The target is a bacterial PTS EIIA type-2 domain-containing protein, shown here as a sequence that may cover only one domain.

Target sequence: MRLSNIIKEKAILLEMQSKKKDEALSEMVNYLKKQKLVNHEKEIIEKLLQRESLGSTALGDGIAIPHCKTKGIKNPVLLVGIARNGVEFEAPDGQPVKVFFLLITSPEDPSLNLQILALIAQLVKKSPGLKSRLLGAGDAQEVLEIIREQEEKA

Starting minibinder, 89 residues: SAEAARYAALTPEERRARIARTVRRLKRESRRLMRRLRREGKTNAEVFHGVFMIFMEHAANIPDEDNADEEYAALQEAFDEMFDIVLAQ

In silico complex, binder last:
């Protein structure tokens, strides 16, 4: 399983405008709806907020992995969001989040959510310059190439 | 990799035994972290985040093999158990 095969080009949001957590989650989910990758955006936003309220999904160093499970999803939806200005996301290290990996999965695949989150964590751990490279990407295709290249090195 | 090859070569019994040892270790590390962070006055959200990071760190090192699904499932179950413990505090 490879992240570069899960992430669709149209699921890459290069220029996030939000500055705060709730706005950022709404912006990302509304973008996915606009791209016709999800329905029921209000329910998805609620589930993402519920998950964040339990404890931040920030991995540190400006990267977060917001996630939820929701009915009606047949295949995982994974968005990469770039927020160059930074989002106040309640990260334990106090840093604003600039790169999001937002994951939506089906509850019918009980371990798939953790499996994909583990792939993201693995990518981040093995790619110390990943954030900087993603922040410098000029388009969605470049984002995908950066991720594919780093996965091939793993 | 050498680790991936060793993982793929495990018998079902060896894999189950490895998973059981791993789950016991992660639960022990999580309980130790919970006790320390609570002594330091950390919030439930901070404690939960610390436990989440323990599980994500291990998951990041599982070889990408088809027979690893059993380990991911066991990790999910163990994480859910630790999460319930954090909420009960």
């Amino acid at each position: 399983m490879r992240l570069s095969n899960i992430i669709k080009e149209k699921a890459i949001l290069l220029e996030m405008q939000s500055k705060k957590k709730d706005e950022a989650l709404s912006e990302m989910v509304n973008y996915l709806k606009k791209q016709k990758l999800v329905n029921h955006e209000k329910e998805i936003i609620e589930k993402l907020l519920q998950r964040e309220s339990l404890g931040s999904t920030a991995l540190g160093d400006g990267i977060a992995i917001p996630h939820c499970k929701t009915k009606g999803i047949k295949n995982p939806v994974l968005l990469v969001g770039i927020a160059r200005n930074g989002v106040e996301f309640e990260a334990p290290d106090g840093q604003p989040v600039k790169v999001f990996f937002l994951l939506i999965t089906s509850p019918e695949d009980p371990s798939l959510n953790l499996q994909i989150l583990a792939l993201i964590a693995q990518l981040v751990k093995k790619s110390p310059g990943l954030k900087s490279r993603l922040l410098g990407a000029g388009d969605a295709q470049e984002v995908l190439e950066i991720i594919r290249e780093q996965e091939e090195k793993a | 990799s050498a680790e991936a090859a060793r993982y793929a070569a495990l018998t079902p019994e060896e894999r189950r035994a490895r998973i059981a040892r791993t789950v016991r270790r992660l639960k022990r590390e999580s309980r130790r972290l919970m006790r320390r962070l609570r002594r330091e006055g950390k919030t439930n959200a901070e404690v939960f985040h610390g436990v989440f990071m323990i599980f994500m760190e291990h998951a990041a090192n599982i070889p990408d093999e088809d027979n690893a699904d059993e380990e991911y499932a066991a990790l999910q179950e163990a994480f859910d158990e630790m999460f319930d413990i954090v909420l009960a505090q």

The site combined the target's Arg51 to Leu59 stretch, strand residues Ile65 and His67, and a helical face running from Leu114 to Lys125. The binder met this largely nonpolar surface and its polar neighbours with helices 3 and 4. All structures and binding effects described here were inferred by computation, not observed experimentally.

## Variant 1: position 72

The mutation p.Tyr72Leu, in binder helix 4, lowered predicted affinity relative to the start. Tyr72 had rested against target Gln115 and Ala118, and the leucine variant could not be placed reliably. In this background, the interface probably depended on the ring's reach.

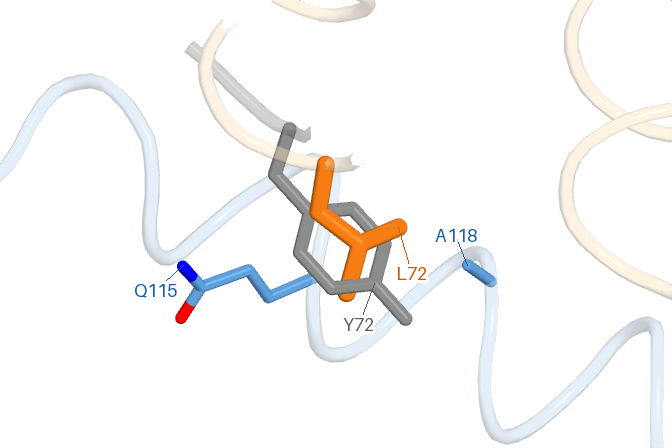
Binder p.Tyr72Leu beside target Gln115 and Ala118, with the old side chain gray, the new one orange and target residues blue. These views use one predicted model apiece and draw its polar contacts as dashes; the text goes by what most predictions agree on, which may be fewer bonds.

## Variant 2: positions 48 and 53

With p.Phe48Tyr + p.Met53Asp in helix 3, predicted affinity was essentially unchanged, so the start remained the running best. Phe48 had covered target Arg51, Leu54 and Gly55, whereas tyrosine concentrated on Arg51 and hydrogen-bonded to it. Aspartate gave up methionine's contact with target Leu59. A gain and a loss may have cancelled.

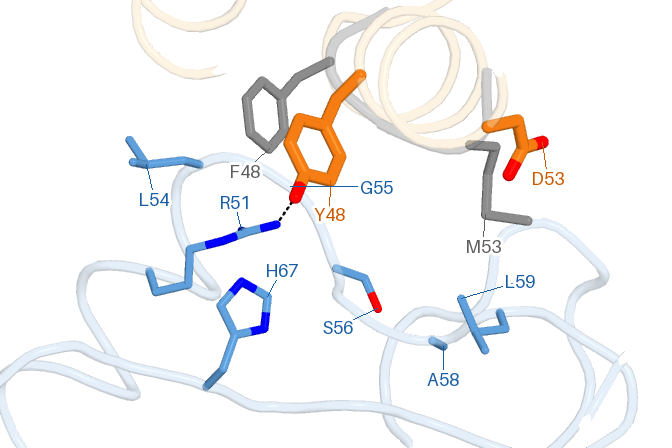
Binder p.Phe48Tyr + p.Met53Asp near target Arg51, Leu54, Gly55 and Leu59.

## Variant 3: position 59

The helix 3 variant p.Ala59Glu was expected to be a much weaker binder. Ala59 had sat against target Ala118, and no dependable complex emerged with glutamate. Burying a charge against that nonpolar patch was the likely cost.

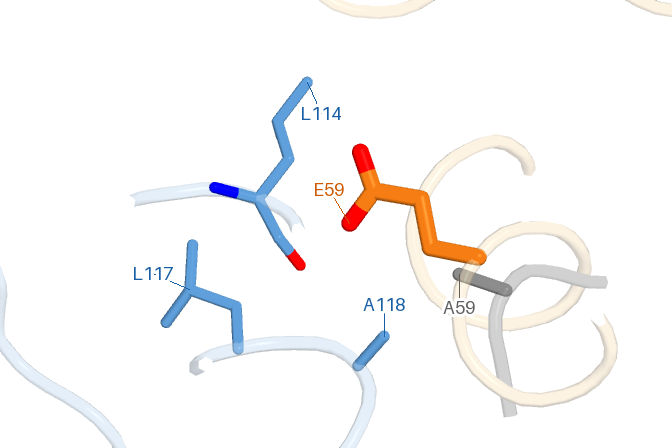
Binder p.Ala59Glu facing target Leu114, Leu117 and Ala118.

## Variant 4: position 75

Predicted affinity held roughly level with p.Leu75Ile in helix 4, which was not kept. Leucine had only grazed target Leu114, while isoleucine packed against it, as did binder Ala59. The added contact brought no evident benefit.

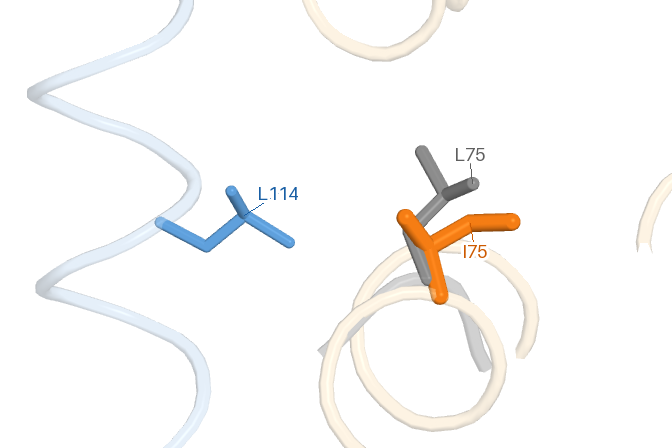
Binder p.Leu75Ile next to target Leu114.

## Variant 5: position 72

Introducing p.Tyr72His gave lower predicted affinity than the start. The smaller, more polar ring retained target Gln115 but no longer reached Ala118, and binder Met53 lost target Leu59. New contacts elsewhere, including binder Phe52 with target Leu117, apparently did not compensate.

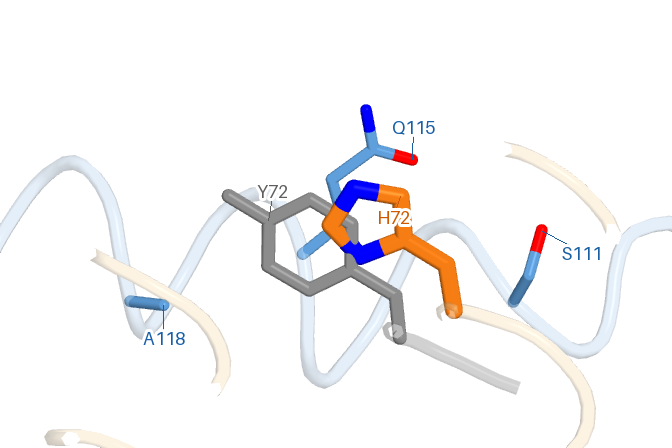
Binder p.Tyr72His with target Ser111, Gln115 and Ala118.

## Variant 6: positions 48, 53 and 59

For p.Phe48Leu + p.Met53Phe + p.Ala59Trp, predicted affinity was far lower. The original helix 3 residues had met the target around Leu54, Leu59 and Ala118, respectively, and the variant had no trustworthy binding geometry. Tryptophan may have crowded the target helix, although the three effects could not be separated.

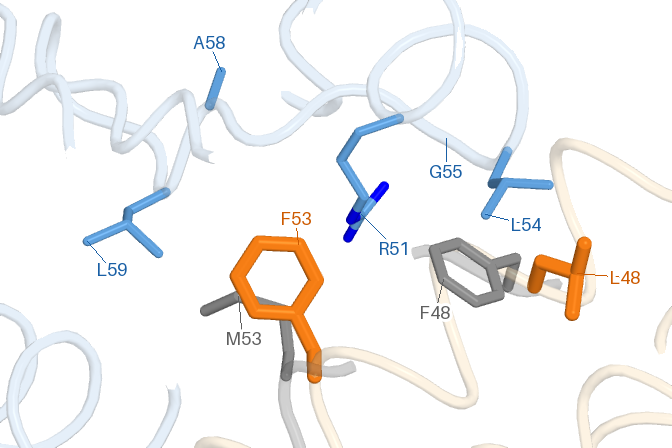
Binder p.Phe48Leu + p.Met53Phe among target Arg51, Leu54, Gly55 and Leu59.

## Variant 7: positions 47 and 72

The pair p.Val47Ile + p.Tyr72Leu was expected to make a weaker binder than the start. Neither side chain at position 47, in helix 3, engaged the target consistently. Leu72 touched target Gln115 but missed Ala118, again suggesting that this part of the target was left undercovered.

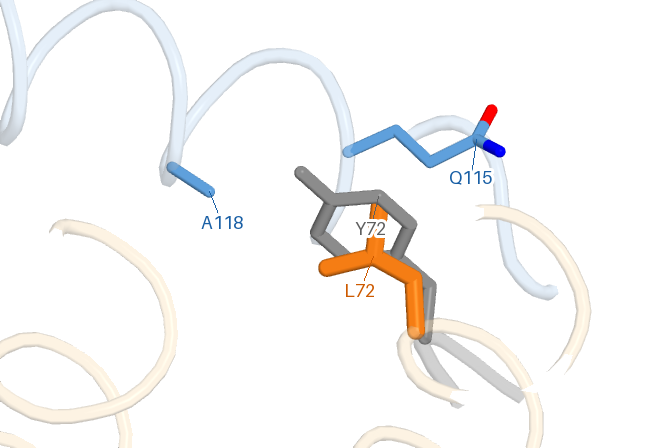
Binder p.Tyr72Leu opposite target Gln115 and Ala118.

## Variant 8: positions 53 and 72

Combining p.Met53Trp + p.Tyr72Thr sharply lowered predicted affinity. No reliable arrangement replaced the old packing on target Leu59, Gln115 and Ala118. Short, branched threonine may have lacked reach, or tryptophan may have been too bulky.

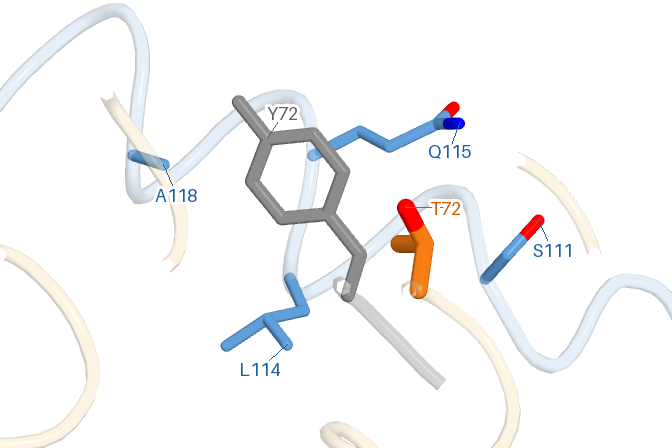
Binder p.Tyr72Thr near target Leu114, Gln115 and Ala118.

## Variant 9: positions 45 and 72

With p.Ala45Tyr + p.Tyr72Asn, a far weaker binder was expected, and the start stayed the running best. Ala45, in helix 3, had lightly brushed target Leu54 and Gly55. The new complex was too uncertain to interpret. Losing Tyr72's packing to a small polar residue plausibly hurt, but position 45 could also have contributed.

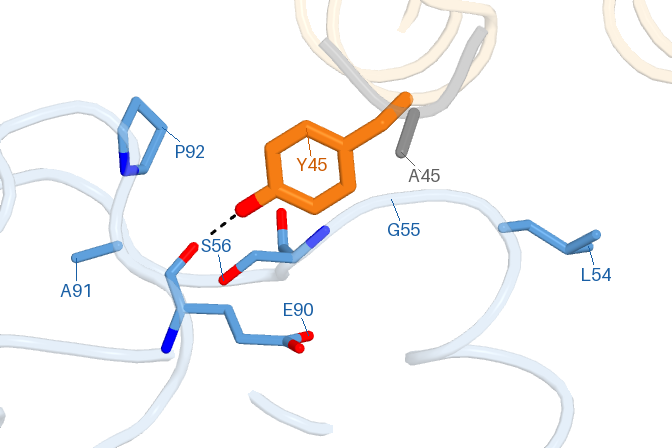
Binder p.Ala45Tyr beside target Leu54, Gly55, Ser56 and Pro92.

## Variant 10: position 48

On its own, p.Phe48Tyr gave higher predicted affinity and became the running best. The ring stayed on target Arg51 and Leu54, though it left Gly55. Its hydroxyl may suit the arginine's polar surroundings, but no hydrogen bond appeared here. Target Leu114 also exchanged binder Gln76 for Tyr72 and Leu75. The comparison suggested that Asp53 had offset the benefit in variant 2.

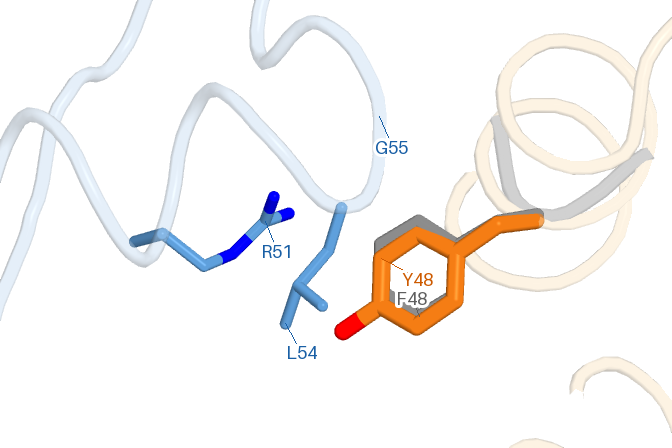
Binder p.Phe48Tyr against target Arg51, Leu54 and Gly55.

## Variant 11: position 72

Added to the Tyr48 design, p.Tyr72Leu made predicted affinity much lower. Tyrosine had contacted target Leu114 and Gln115, and leucine kept only Gln115. The binder shifted, breaking the packing of its Tyr48, His49 and Phe52 on target Arg51, Pro92 and Ile65, respectively. Here Tyr72 seemed to help seat the whole interface.

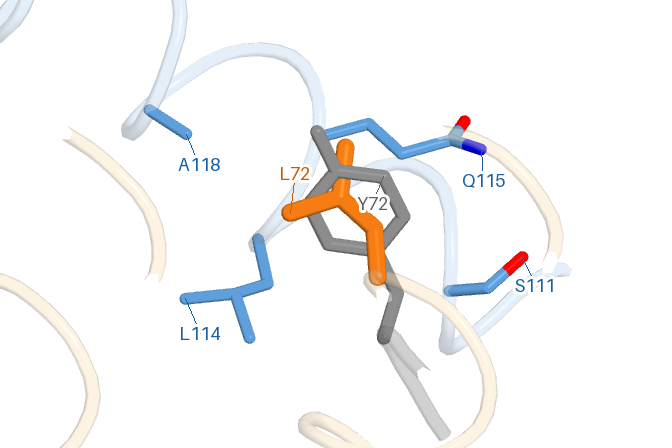
Binder p.Tyr72Leu with target Ser111, Leu114, Gln115 and Ala118.

## Variant 12: position 52

The helix 3 mutation p.Phe52Asp was expected to yield a much weaker binder than the running best. Phe52 had lain on target Ile65 and His67, and the aspartate variant found no convincing placement. A short carboxylate probably could neither fill that space nor tolerate burial.

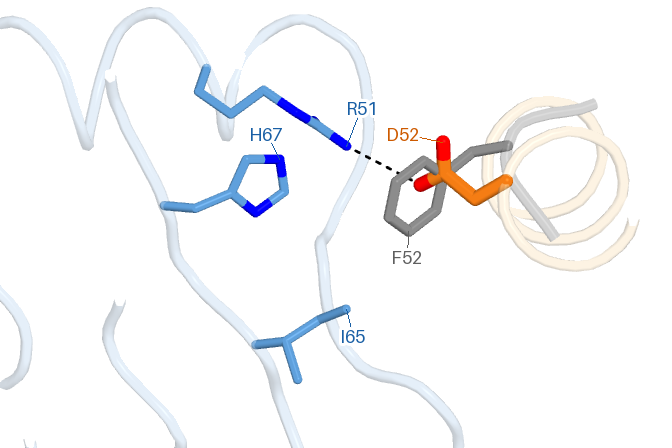
Binder p.Phe52Asp near target Arg51, Ile65 and His67.

## Variant 13: position 52

With p.Phe52Trp, predicted affinity was higher, and Trp52 joined Tyr48 in the running best. The indole preserved contact with target Ile65 and His67 while extending to Thr57 and Leu59. Bridging the target's strand and loop residues with a larger aromatic surface likely outweighed the lost contact between binder Leu75 and target Leu114.

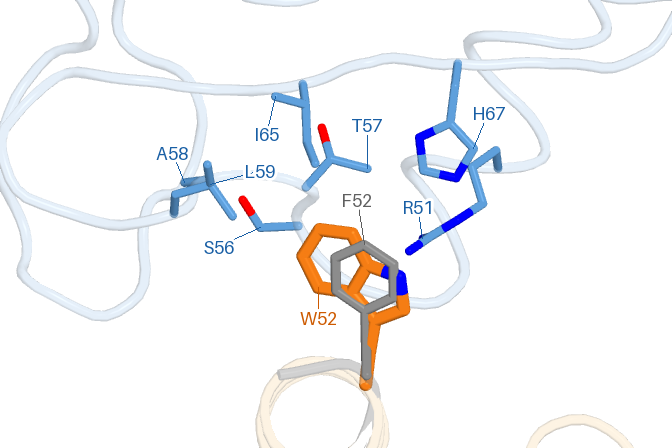
Binder p.Phe52Trp among target Thr57, Leu59, Ile65 and His67.

## Variant 14: positions 44, 59 and 65

The combination p.Asn44Gln + p.Ala59Leu + p.Glu65Leu was expected to be a stronger binder, and all three mutations were carried forward. Where alanine had only skimmed target Leu114 and Ala118, binder Leu59 packed against both, and its backbone took over Ala60's hydrogen bond to target Gln122. Position 44 in helix 3 still just grazed target Leu54, and loop position 65 made no lasting target contact before or after. Nonpolar filling at position 59 was the most direct explanation, though no variant isolated it.

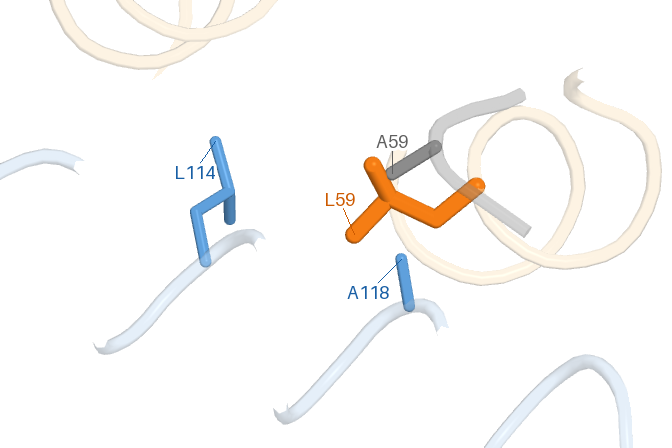
Binder p.Ala59Leu facing target Leu114 and Ala118.

## Variant 15: position 45

Adding p.Ala45Phe left predicted affinity about the same, and alanine was retained. The ring turned glancing contact with target Leu54 and Gly55 into packing across Ser53 to Ser56 and Glu90. Those contacts alone did not explain the flat result, though this fairly polar patch may offer a phenyl group little.

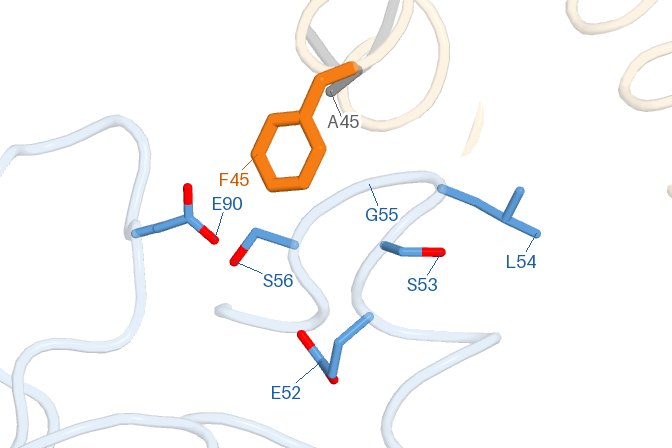
Binder p.Ala45Phe alongside target Ser53, Leu54, Gly55, Ser56 and Glu90.

## Variant 16: positions 72 and 79

In helix 4, p.Tyr72Leu + p.Phe79Met produced higher predicted affinity and a new running best. Leu72 held target Leu114 and Gln115 but released Ala118. Met79 reached target Leu114, whereas phenylalanine had made no stable contact. Meanwhile, binder Leu65 settled onto target Ala118, Leu119 and Gln122.

With binder Leu59 and Leu65 covering target Ala118, the tyrosine ring may have become dispensable, unlike in earlier backgrounds. Neither mutation was tested alone in this background, so the gain belonged to the pair.

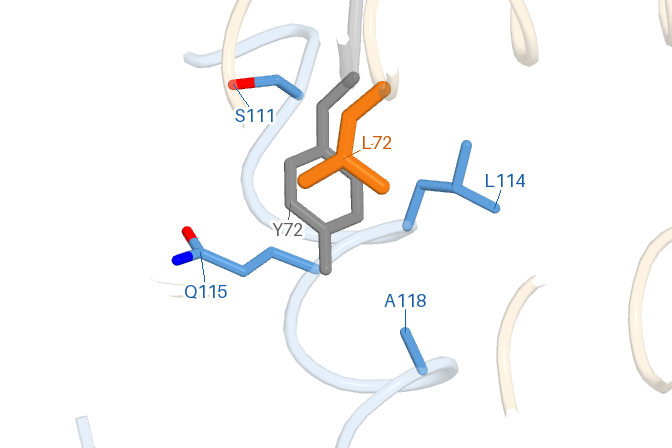
Binder p.Tyr72Leu beside target Leu114, Gln115 and Ala118.

## What the target favors

Variant 16 was the best overall, with far higher predicted affinity than the start. It carried p.Asn44Gln + p.Phe48Tyr + p.Phe52Trp + p.Ala59Leu + p.Glu65Leu + p.Tyr72Leu + p.Phe79Met.

Final sequence: SAEAARYAALTPEERRARIARTVRRLKRESRRLMRRLRREGKTQAEVYHGVWMIFMEHLANIPDLDNADEELAALQEAMDEMFDIVLAQ

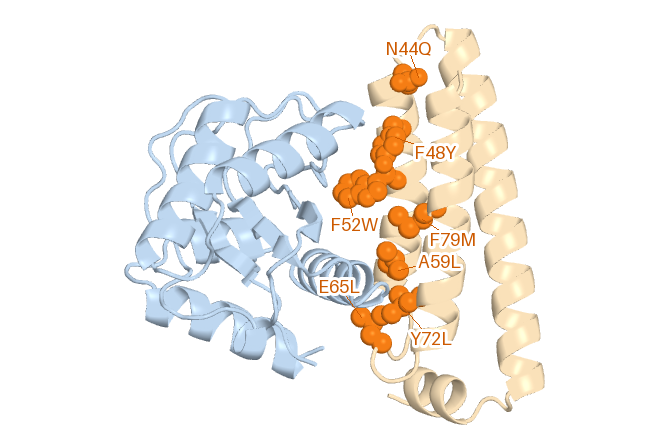
The final complex, with the target pale blue, the binder pale orange and side chains that differ from the start as orange spheres.

The predictions favored aromatic anchors on binder helix 3: tyrosine at 48 against target Arg51 and Leu54, and tryptophan at 52 across target Thr57, Leu59, Ile65 and His67. Binder Met53 and Met56 supplied nonpolar packing, while His49 and Asn61, never varied, hydrogen-bonded to the target's Ala58 backbone and Lys125.

Along the target helix bearing Leu114 and Ala118, the favored combination was leucine at binder positions 59, 65 and 72 with methionine at 79. Without that surrounding coverage, tyrosine was preferred at 72. The predictions argued against acidic residues at 52 and 59, and probably 53, and against shrinking position 72 before its neighbours could cover the same surface. Extra contact at 45 or 75 offered no clear advantage.